Engineer: A loop glycine on acylphosphatase, touched by two binder tyrosines, marks the site for this nanobody.

The target is: MANNEKLTTVDYEVFGRVQGVFFRKYTQAEGKKLGLVGWVQNTEQGTVRGQLQGPNCKIQAMKAWLKNKGSPKSRIDKAEFSNEKDIQKLVFEDFTVRK

The starting binder is: QLQLVESGGGLVQAGGSLRLSCTASGYALRMGWFRQGPGKEREFVASIRSYSSKTYYADSVKGRFTISRDNAKNTLYLQMNSLKSEDTAVYYCATGYKPDSNGRLSSNADYWGKGTRVTVSS

Here is the predicted structure of the unmutated complex.
């Protein structure tokens, strides 16, 4: 991760056993660890979704975490990413858990 | 682990200027400077949020100090002008995620440098 000159935003949705396993809390913690801002939310369809913003290299690290690790008791069947693009400013101030 | 190395401290006459630098080994969302003068508690000086024009200053340094950073090099600067004897302190670079209630880098920052000494003589 040698290049951090561009900010990236991306939307995500994670499928699997990802609700009732503290997934949002661990996602927030990992996002903050990487210095990312954004949010994470449970959906009525049993998935977890949100947005990520930060340096591209940190975004790619977070995408890998969402695809391959998650919270200890989760089972990730897939992670989908969309609306990925460069931005000039961070829109969010923090990494929040939404209801 | 994120490492912080400060430089640029020294002895300077009142009214003079110094520029402090802090190089971080990696990205952090917020970076800032704190200082601890003789017999005093460590106090906030200035902070900046990465990739942002949002900067914050303690009232005692507003108009005299300017914080900036080079995002590509993860290097933080503090330009200190019109120095006064009360600016004498060890200056610490710090980084973290959490803001305080005013949006400044929290005093409970995640990582701290070892500090660089600034002495202002009259």
């Amino acid at each position: 991760m040698a290049n951090n000159e561009k900010l990236t935003t991306v939307d995500y949705e994670v499928f699997g056993r990802v609700q009732g396993v503290f997934f949002r809390k661990y996602t927030q913690a990992e996002g903050k660890k990487l210095g990312l801002v954004g949010w994470v939310q449970n959906t009525e369809q049993g998935t977890v979704r949100g947005q990520l913003q930060g340096p591209n290299c940190k975004i790619q690290a977070m995408k890998a975490w969402l695809k391959n690790k998650g919270s200890p008791k989760s089972r990730i069947d897939k992670a989908e990413f969309s609306n990925e693009k460069d931005i000039q400013k961070l829109v969010f101030e923090d990494f929040t858990v939404r209801k | 682990q994120l490492q912080l190395v400060e430089s640029g401290g020294g002895l300077v006459q009142a009214g003079g200027s110094l520029r402090l630098s802090c190089t971080a080994s990696g990205y952090a969302l917020r970076m800032g400077w704190f200082r601890q003068g003789p017999g005093k508690e460590r106090e906030f000086v200035a902070s900046i949020r990465s990739y942002s024009s949002k900067t914050y200053y303690a009232d005692s340094v507003k108009g005299r100090f300017t914080i900036s950073r080079d995002n590509a090099k993860n290097t933080l600067y503090l330009q200190m002008n019109s120095l006064k004897s009360e600016d004498t302190a060890v200056y610490y670079c710090a980084t973290g995620y959490k803001p305080d209630s005013n949006g400044r880098l929290s005093s409970n920052a995640d990582y701290w440098g070892k500090g660089t000494r600034v002495t202002v003589s009259s």

Analyst: That is target G35, with both chains numbered sequentially rather than by an antibody scheme. All structures and binding changes here are computed, not measured in a lab.

Engineer: Binder Y97 rests against target K32 and G35 and hydrogen-bonds to D94 and the backbone of L36 and F95. Could Y97D give a tighter hold?

Analyst: No, the predicted hold is far looser. No reliable pose emerges. Aspartate probably cannot fill the ring's space or reach the same backbone, and it brings negative charge near target D94.

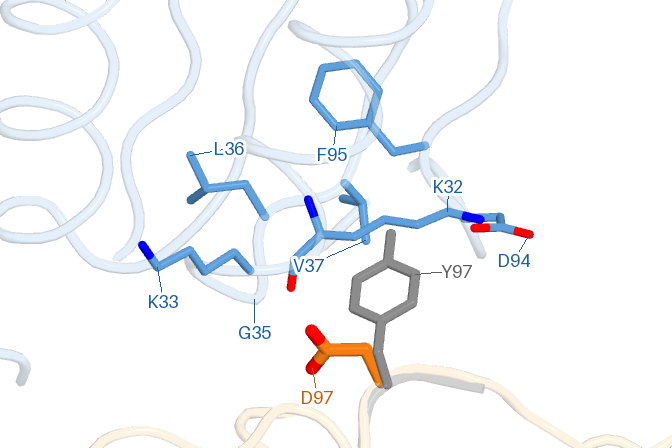
Y97D overlaid on the earlier pose near target K32, G35 and D94, with the old side chain gray, the new one orange and target residues blue. Only one of the repeated predictions is pictured each time, with dashes for its possible hydrogen bonds; some don't hold up in repeat predictions, and the text doesn't count them.

Engineer: Suppose I claim that Y97E, replacing the same ring beside target K32 and G35, makes a better binder. Do you agree?

Analyst: I disagree; it is predicted to bind far worse, and its placement is uncertain. Glutamate reaches further than aspartate, but likely shares its drawbacks of charge and missing aromatic surface.

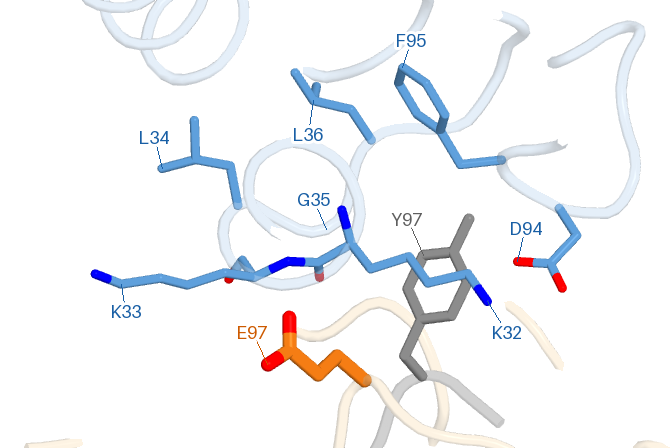
Y97E with target K32, G35, L36, D94 and F95.

Engineer: Binder Y27 lies against target G35, P55 and K58 and hydrogen-bonds to the G35 backbone, while binder R49 forms a salt bridge with target E93. Which way does Y27T/R49Y shift affinity?

Analyst: Downward; predicted affinity drops sharply, with no dependable pose. Threonine lacks the ring's reach and tyrosine lacks arginine's charge, so either swap could be responsible.

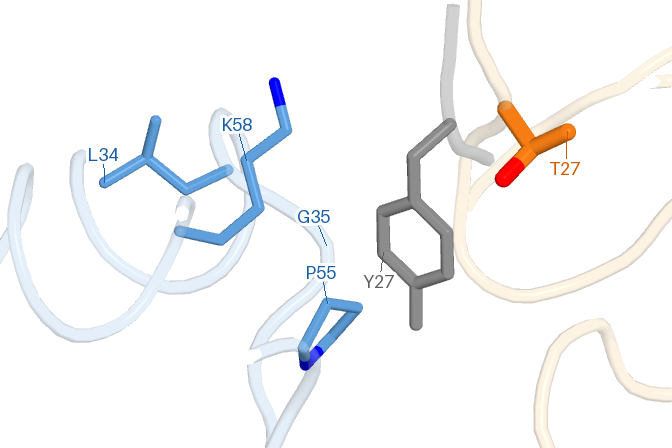
Y27T overlaid on the earlier pose near target G35, P55 and K58.

Engineer: Binder S50 only grazes target L90, and binder Y51 touches target L7 and hydrogen-bonds to the N4 backbone. Would S50Y/Y51G compromise the hold?

Analyst: Unlikely; the hold is predicted to tighten, and this becomes the current lead. Binder Y50 hydrogen-bonds to the backbone of target N4 and E5 and sits against N4, L7 and P55. Binder G51 brushes target L7, Q88, K89 and L90, and binder R49 gains packing against L90. Moving the ring one position seems to seat it better, though the swaps share any credit.

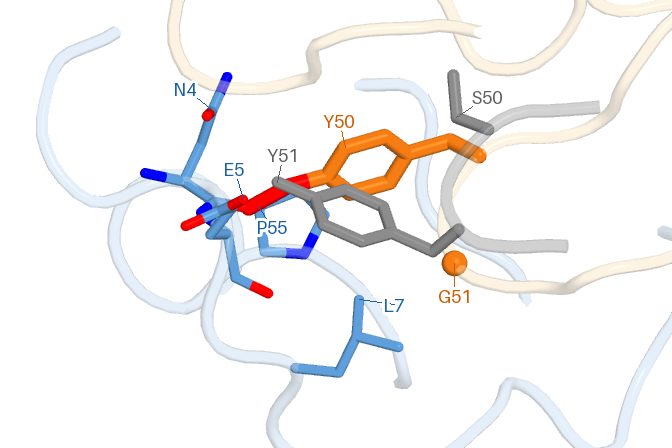
S50Y/Y51G with target N4, E5, L7 and P55.

Engineer: Binder R49 now pairs with target E93, leans on L90 and hydrogen-bonds to the backbone of L90 and F92. Binder S53 has no lasting contact. I only have budget for improvements, so does R49M/S53D qualify?

Analyst: It qualifies; predicted binding goes up, and both swaps join the current lead. Binder M49 lies against target E93, binder D53 forms a salt bridge with target K89, and binder G51 makes a backbone-to-backbone hydrogen bond with target L90. These gains may outweigh the losses, which include a salt bridge from binder R30 to target E93 and the bond from binder Y50 to target N4.

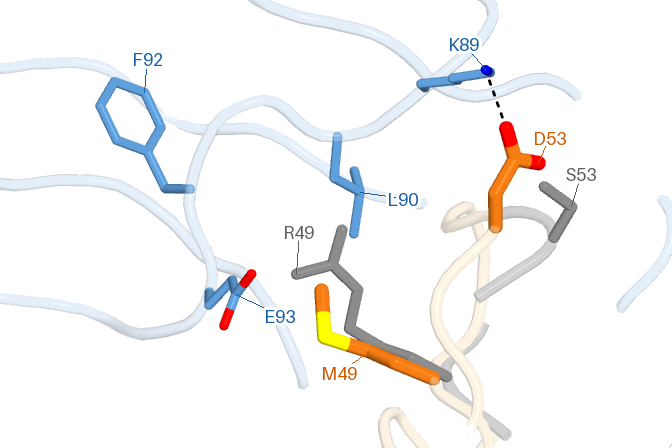
R49M/S53D with target K89, L90, F92 and E93.

Engineer: Binder Y27 still touches target G35, P55 and K58 and bonds to the G35 backbone. Would ordering Y27F give me a better binder?

Analyst: No, a worse one by prediction. Phenylalanine keeps the packing but loses the hydrogen bond. Since only the hydroxyl is removed, this trial suggests that the bond to target G35 matters in its own right.

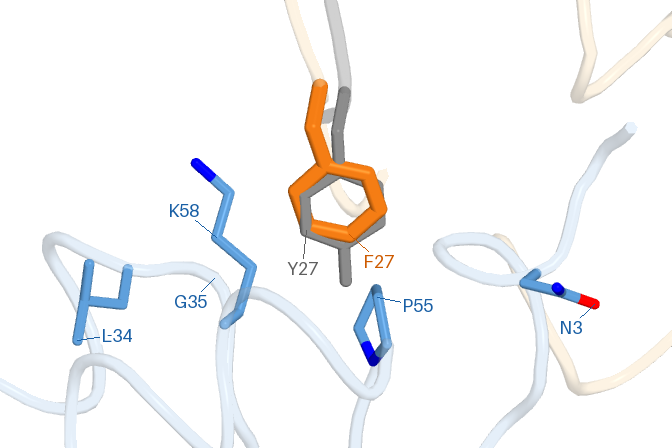
Y27F with target G35, P55 and K58.

Engineer: Binder R30 hydrogen-bonds to the backbone of target E93, while binder Y56 makes no consistent contact. Could R30Y/Y56E tighten the hold?

Analyst: No, the modelled hold is much looser, and the pose is unresolved. Losing arginine beside acidic target E93 is a plausible cause, although binder Y56 could matter in ways its contacts don't reveal.

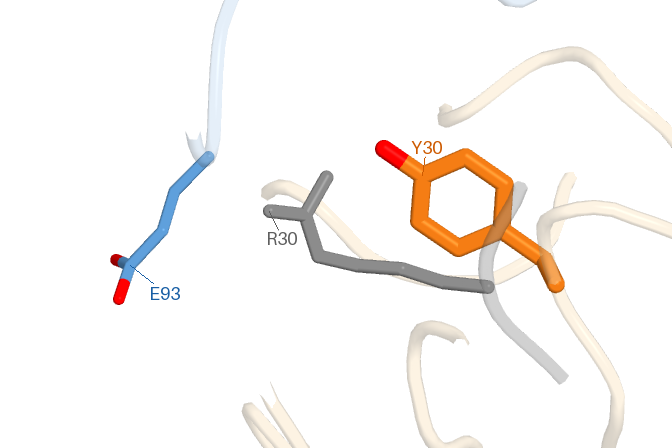
R30Y with target E93.

Engineer: Binder Y27 bonds to target G35, and binder Y50 touches target L7 and bonds to the E5 backbone. My claim is that Y27Q/Y50T beats the current lead. Agree or disagree?

Analyst: Disagree; it is expected to bind far worse. There is no trustworthy pose to inspect. Both replacements can form hydrogen bonds, but probably cannot reproduce a broad ring with a hydroxyl at its tip.

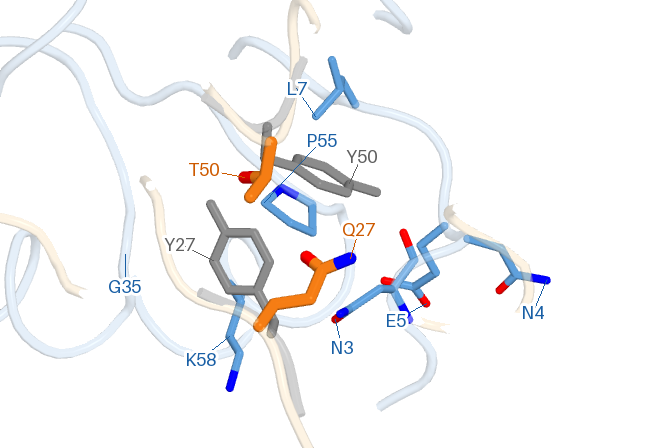
Y27Q/Y50T overlaid on the earlier pose near target E5, L7, G35 and P55.

Engineer: Binder Y27 and Y97 both rest on target G35, and both bond to target backbone. Predict how Y27W/Y97I shifts affinity.

Analyst: Downward; computed affinity falls steeply, and the binder has no clear placement. Tryptophan may be too bulky and isoleucine cannot make side-chain hydrogen bonds, but their effects aren't separable here.

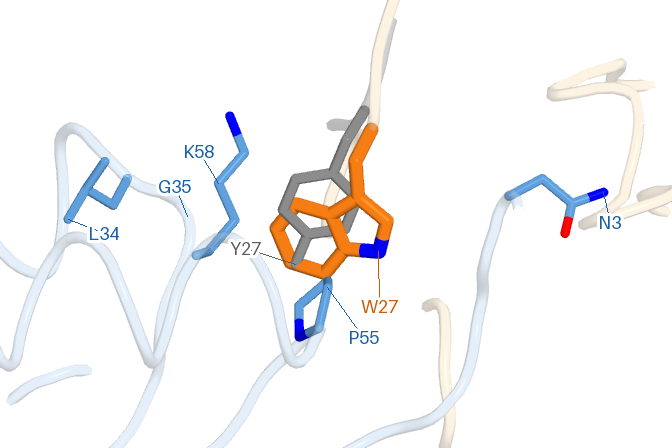
Y27W with target G35, P55 and K58.

Engineer: Binder K54 forms a salt bridge with target E93. Is K54A likely to compromise the hold?

Analyst: Unlikely; the predicted hold tightens, so K54A enters the current lead. Alanine makes no persistent target contact, and the contacts don't explain the gain. Possibly the salt bridge fails to repay the cost of ordering and desolvating a flexible lysine.

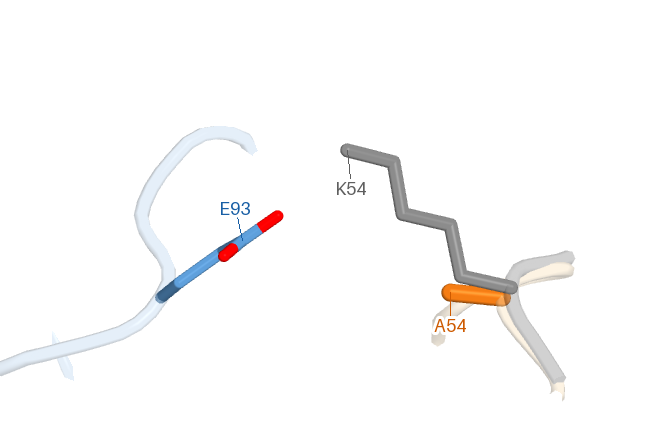
K54A with target E93.

Engineer: Binder Y27 bonds to the backbone of target G35, and binder R30 to that of target E93. Does Y27K/R30K qualify for a budget limited to improvements?

Analyst: It doesn't; predicted binding goes far down, leaving no credible pose. Lysine at 27 removes the ring and may repel target K58. At 30 it keeps the charge but may miss arginine's bonding geometry.

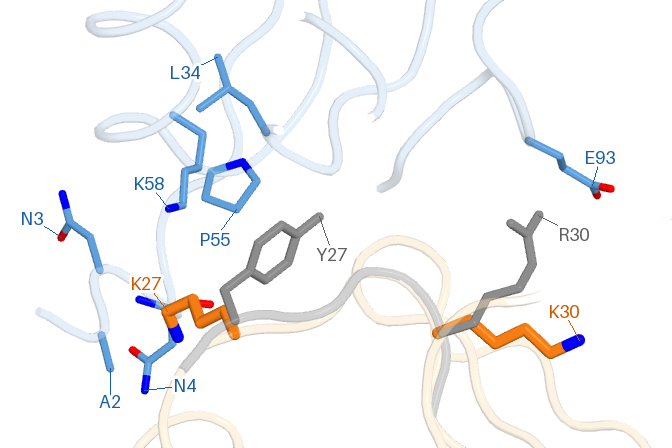
Y27K/R30K overlaid on the earlier pose near target P55, K58 and E93.

Engineer: Binder Y97 now nestles against target K32, G35, L36 and D94, bonding to the backbone of L36 and F95. Would ordering Y97R get me a better binder?

Analyst: No, the prediction is a far worse binder with an uncertain pose. Positive and negative replacements both fare badly, which suggests that this spot depends on tyrosine's shape and hydrogen bonding more than on charge.

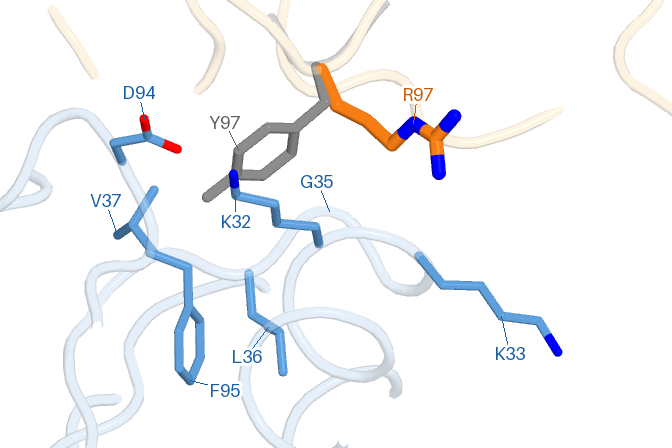
Y97R with target K32, G35, L36, D94 and F95.

Engineer: Binder R30 bonds to the backbone of target E93. Binder Y50 now bonds to that of target N4 and touches L7 and P55. Could R30Y/Y50S give a tighter hold?

Analyst: No, a far looser one is predicted, without a settled pose. Serine is probably too small to span target L7 and P55. R30Y again comes with another swap, so its own cost remains unknown.

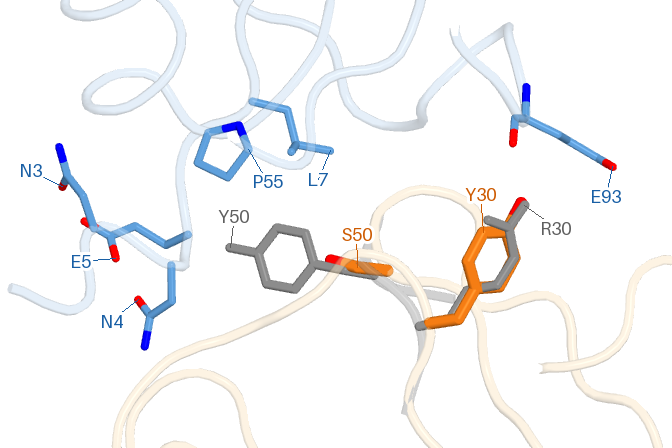
R30Y/Y50S overlaid on the earlier pose near target N4, L7, P55 and E93.

Engineer: Binder G51 pairs backbone to backbone with target L90, and binder Y56 has no stable target contact. I claim G51L/Y56D binds better than the current lead. Agreed?

Analyst: I disagree; modelled binding is far worse, and no pose is convincing. Leucine may crowd the close approach to target L90, though an indirect effect of Y56D is also possible.

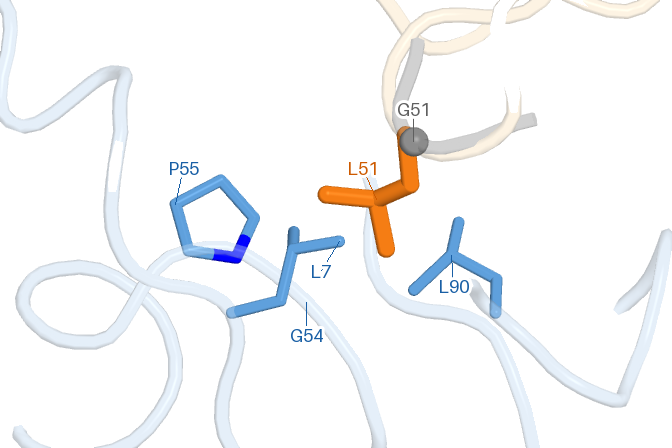
G51L overlaid on the earlier pose near target L7, P55 and L90.

Engineer: Binder R30 and G51 bond to the backbone of target E93 and L90, respectively. In which direction does R30H/G51I move affinity?

Analyst: Downward; a large drop is predicted, with the placement in doubt. Histidine is shorter than arginine and mostly neutral, while branched isoleucine may not fit where glycine does. Either could disturb the contact with this target loop.

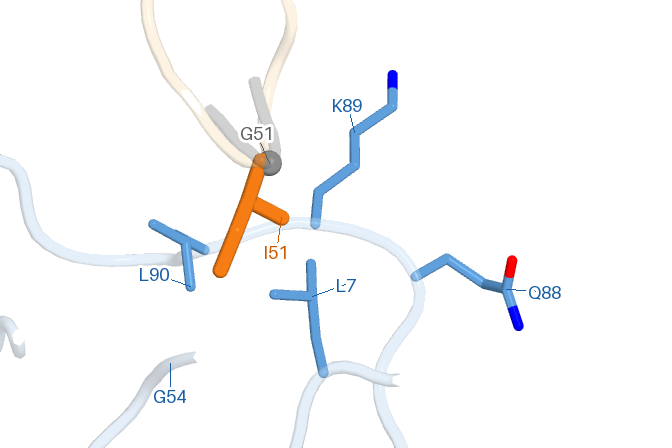
G51I overlaid on the earlier pose near target L7, Q88, K89 and L90.

Engineer: Binder M49 rests on target E93, and binder D53 pairs with target K89. Would M49D/D53N compromise the hold?

Analyst: Yes, severely, according to the prediction, which offers no reliable pose. Aspartate at 49 may repel target E93, and neutral asparagine at 53 cannot keep a salt bridge with target K89.

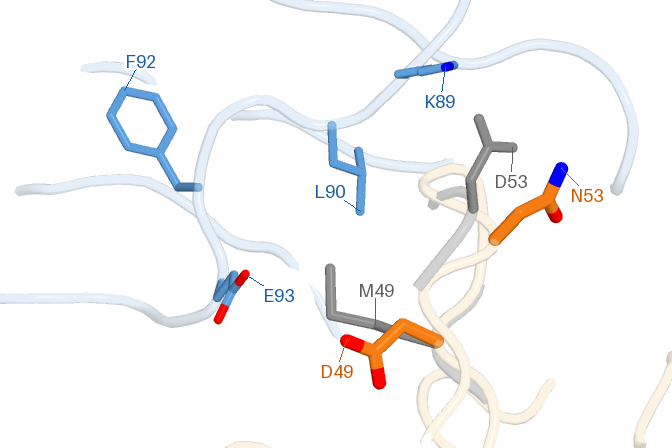
M49D/D53N overlaid on the earlier pose near target K89, L90, F92 and E93.

Engineer: Binder L29 touches target V37, and binder Y97 sits among target K32, G35, L36 and D94. If I pay only for improved binding, does L29F/Y97D qualify?

Analyst: It doesn't; computed binding falls a long way, and the pose is unclear. Y97D alone is predicted to be very damaging in the starting design, so it could explain this result, leaving L29F unjudged.

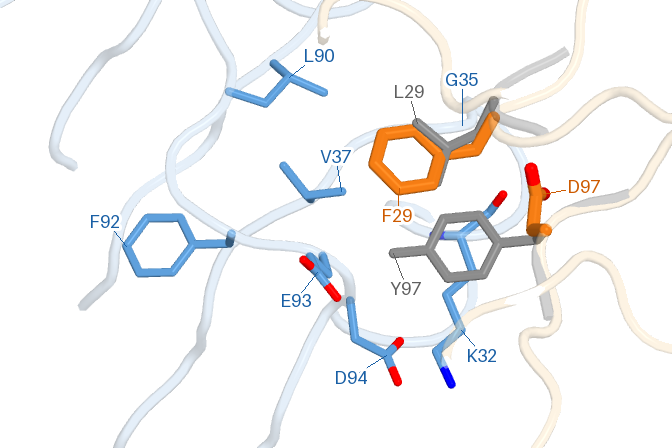
L29F/Y97D overlaid on the earlier pose near target K32, G35, V37 and D94.

Engineer: Which design comes out best overall?

Analyst: The one carrying R49M/S50Y/Y51G/S53D/K54A. It is predicted to bind far better than the start, and its interface is modelled with confidence.

Its sequence is: QLQLVESGGGLVQAGGSLRLSCTASGYALRMGWFRQGPGKEREFVASIMYGSDATYYADSVKGRFTISRDNAKNTLYLQMNSLKSEDTAVYYCATGYKPDSNGRLSSNADYWGKGTRVTVSS

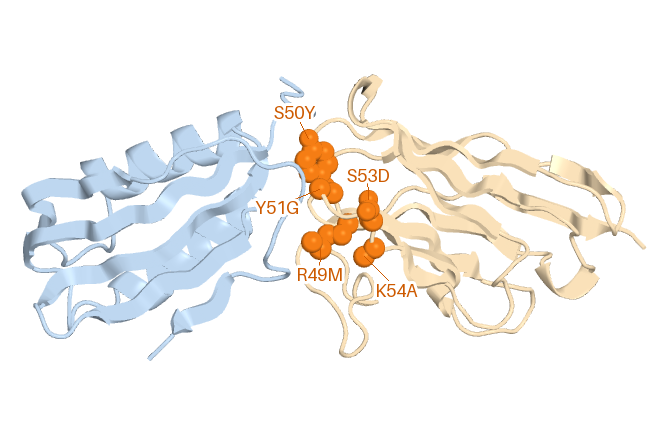
The final complex, with the target pale blue, the binder pale orange and side chains that differ from the start as orange spheres.

Engineer: So what does this target want from a binder?

Analyst: The predictions favor tyrosines that combine packing with hydrogen bonds to target backbone. Binder Y27 covers target G35, P55 and K58 and bonds to G35. Binder Y97 covers target K32, G35, L36 and D94 and bonds to L36 and F95. Binder Y50 covers target L7 and P55 and bonds to N4. Single swaps support the choices at 27 and 97, while the case for 50 rests on paired swaps.

Along the target loop from K89 to E93, the favored binder has an acid at 53 to meet the lysine, glycine at 51 for backbone pairing, uncharged methionine at 49 and arginine at 30, all inferred from combined swaps. Alanine is preferred to lysine at binder position 54, despite the lost salt bridge. Binder L29 and N71 add packing against target V37 and N4, respectively, though neither is tested alone.

The predictions argue against a charged residue at binder position 97 and against removing the hydroxyl at 27. More tentatively, they discourage shrinking 50, adding bulk at 51, replacing R30 or Y56, and placing an acid at 49 while neutralizing 53.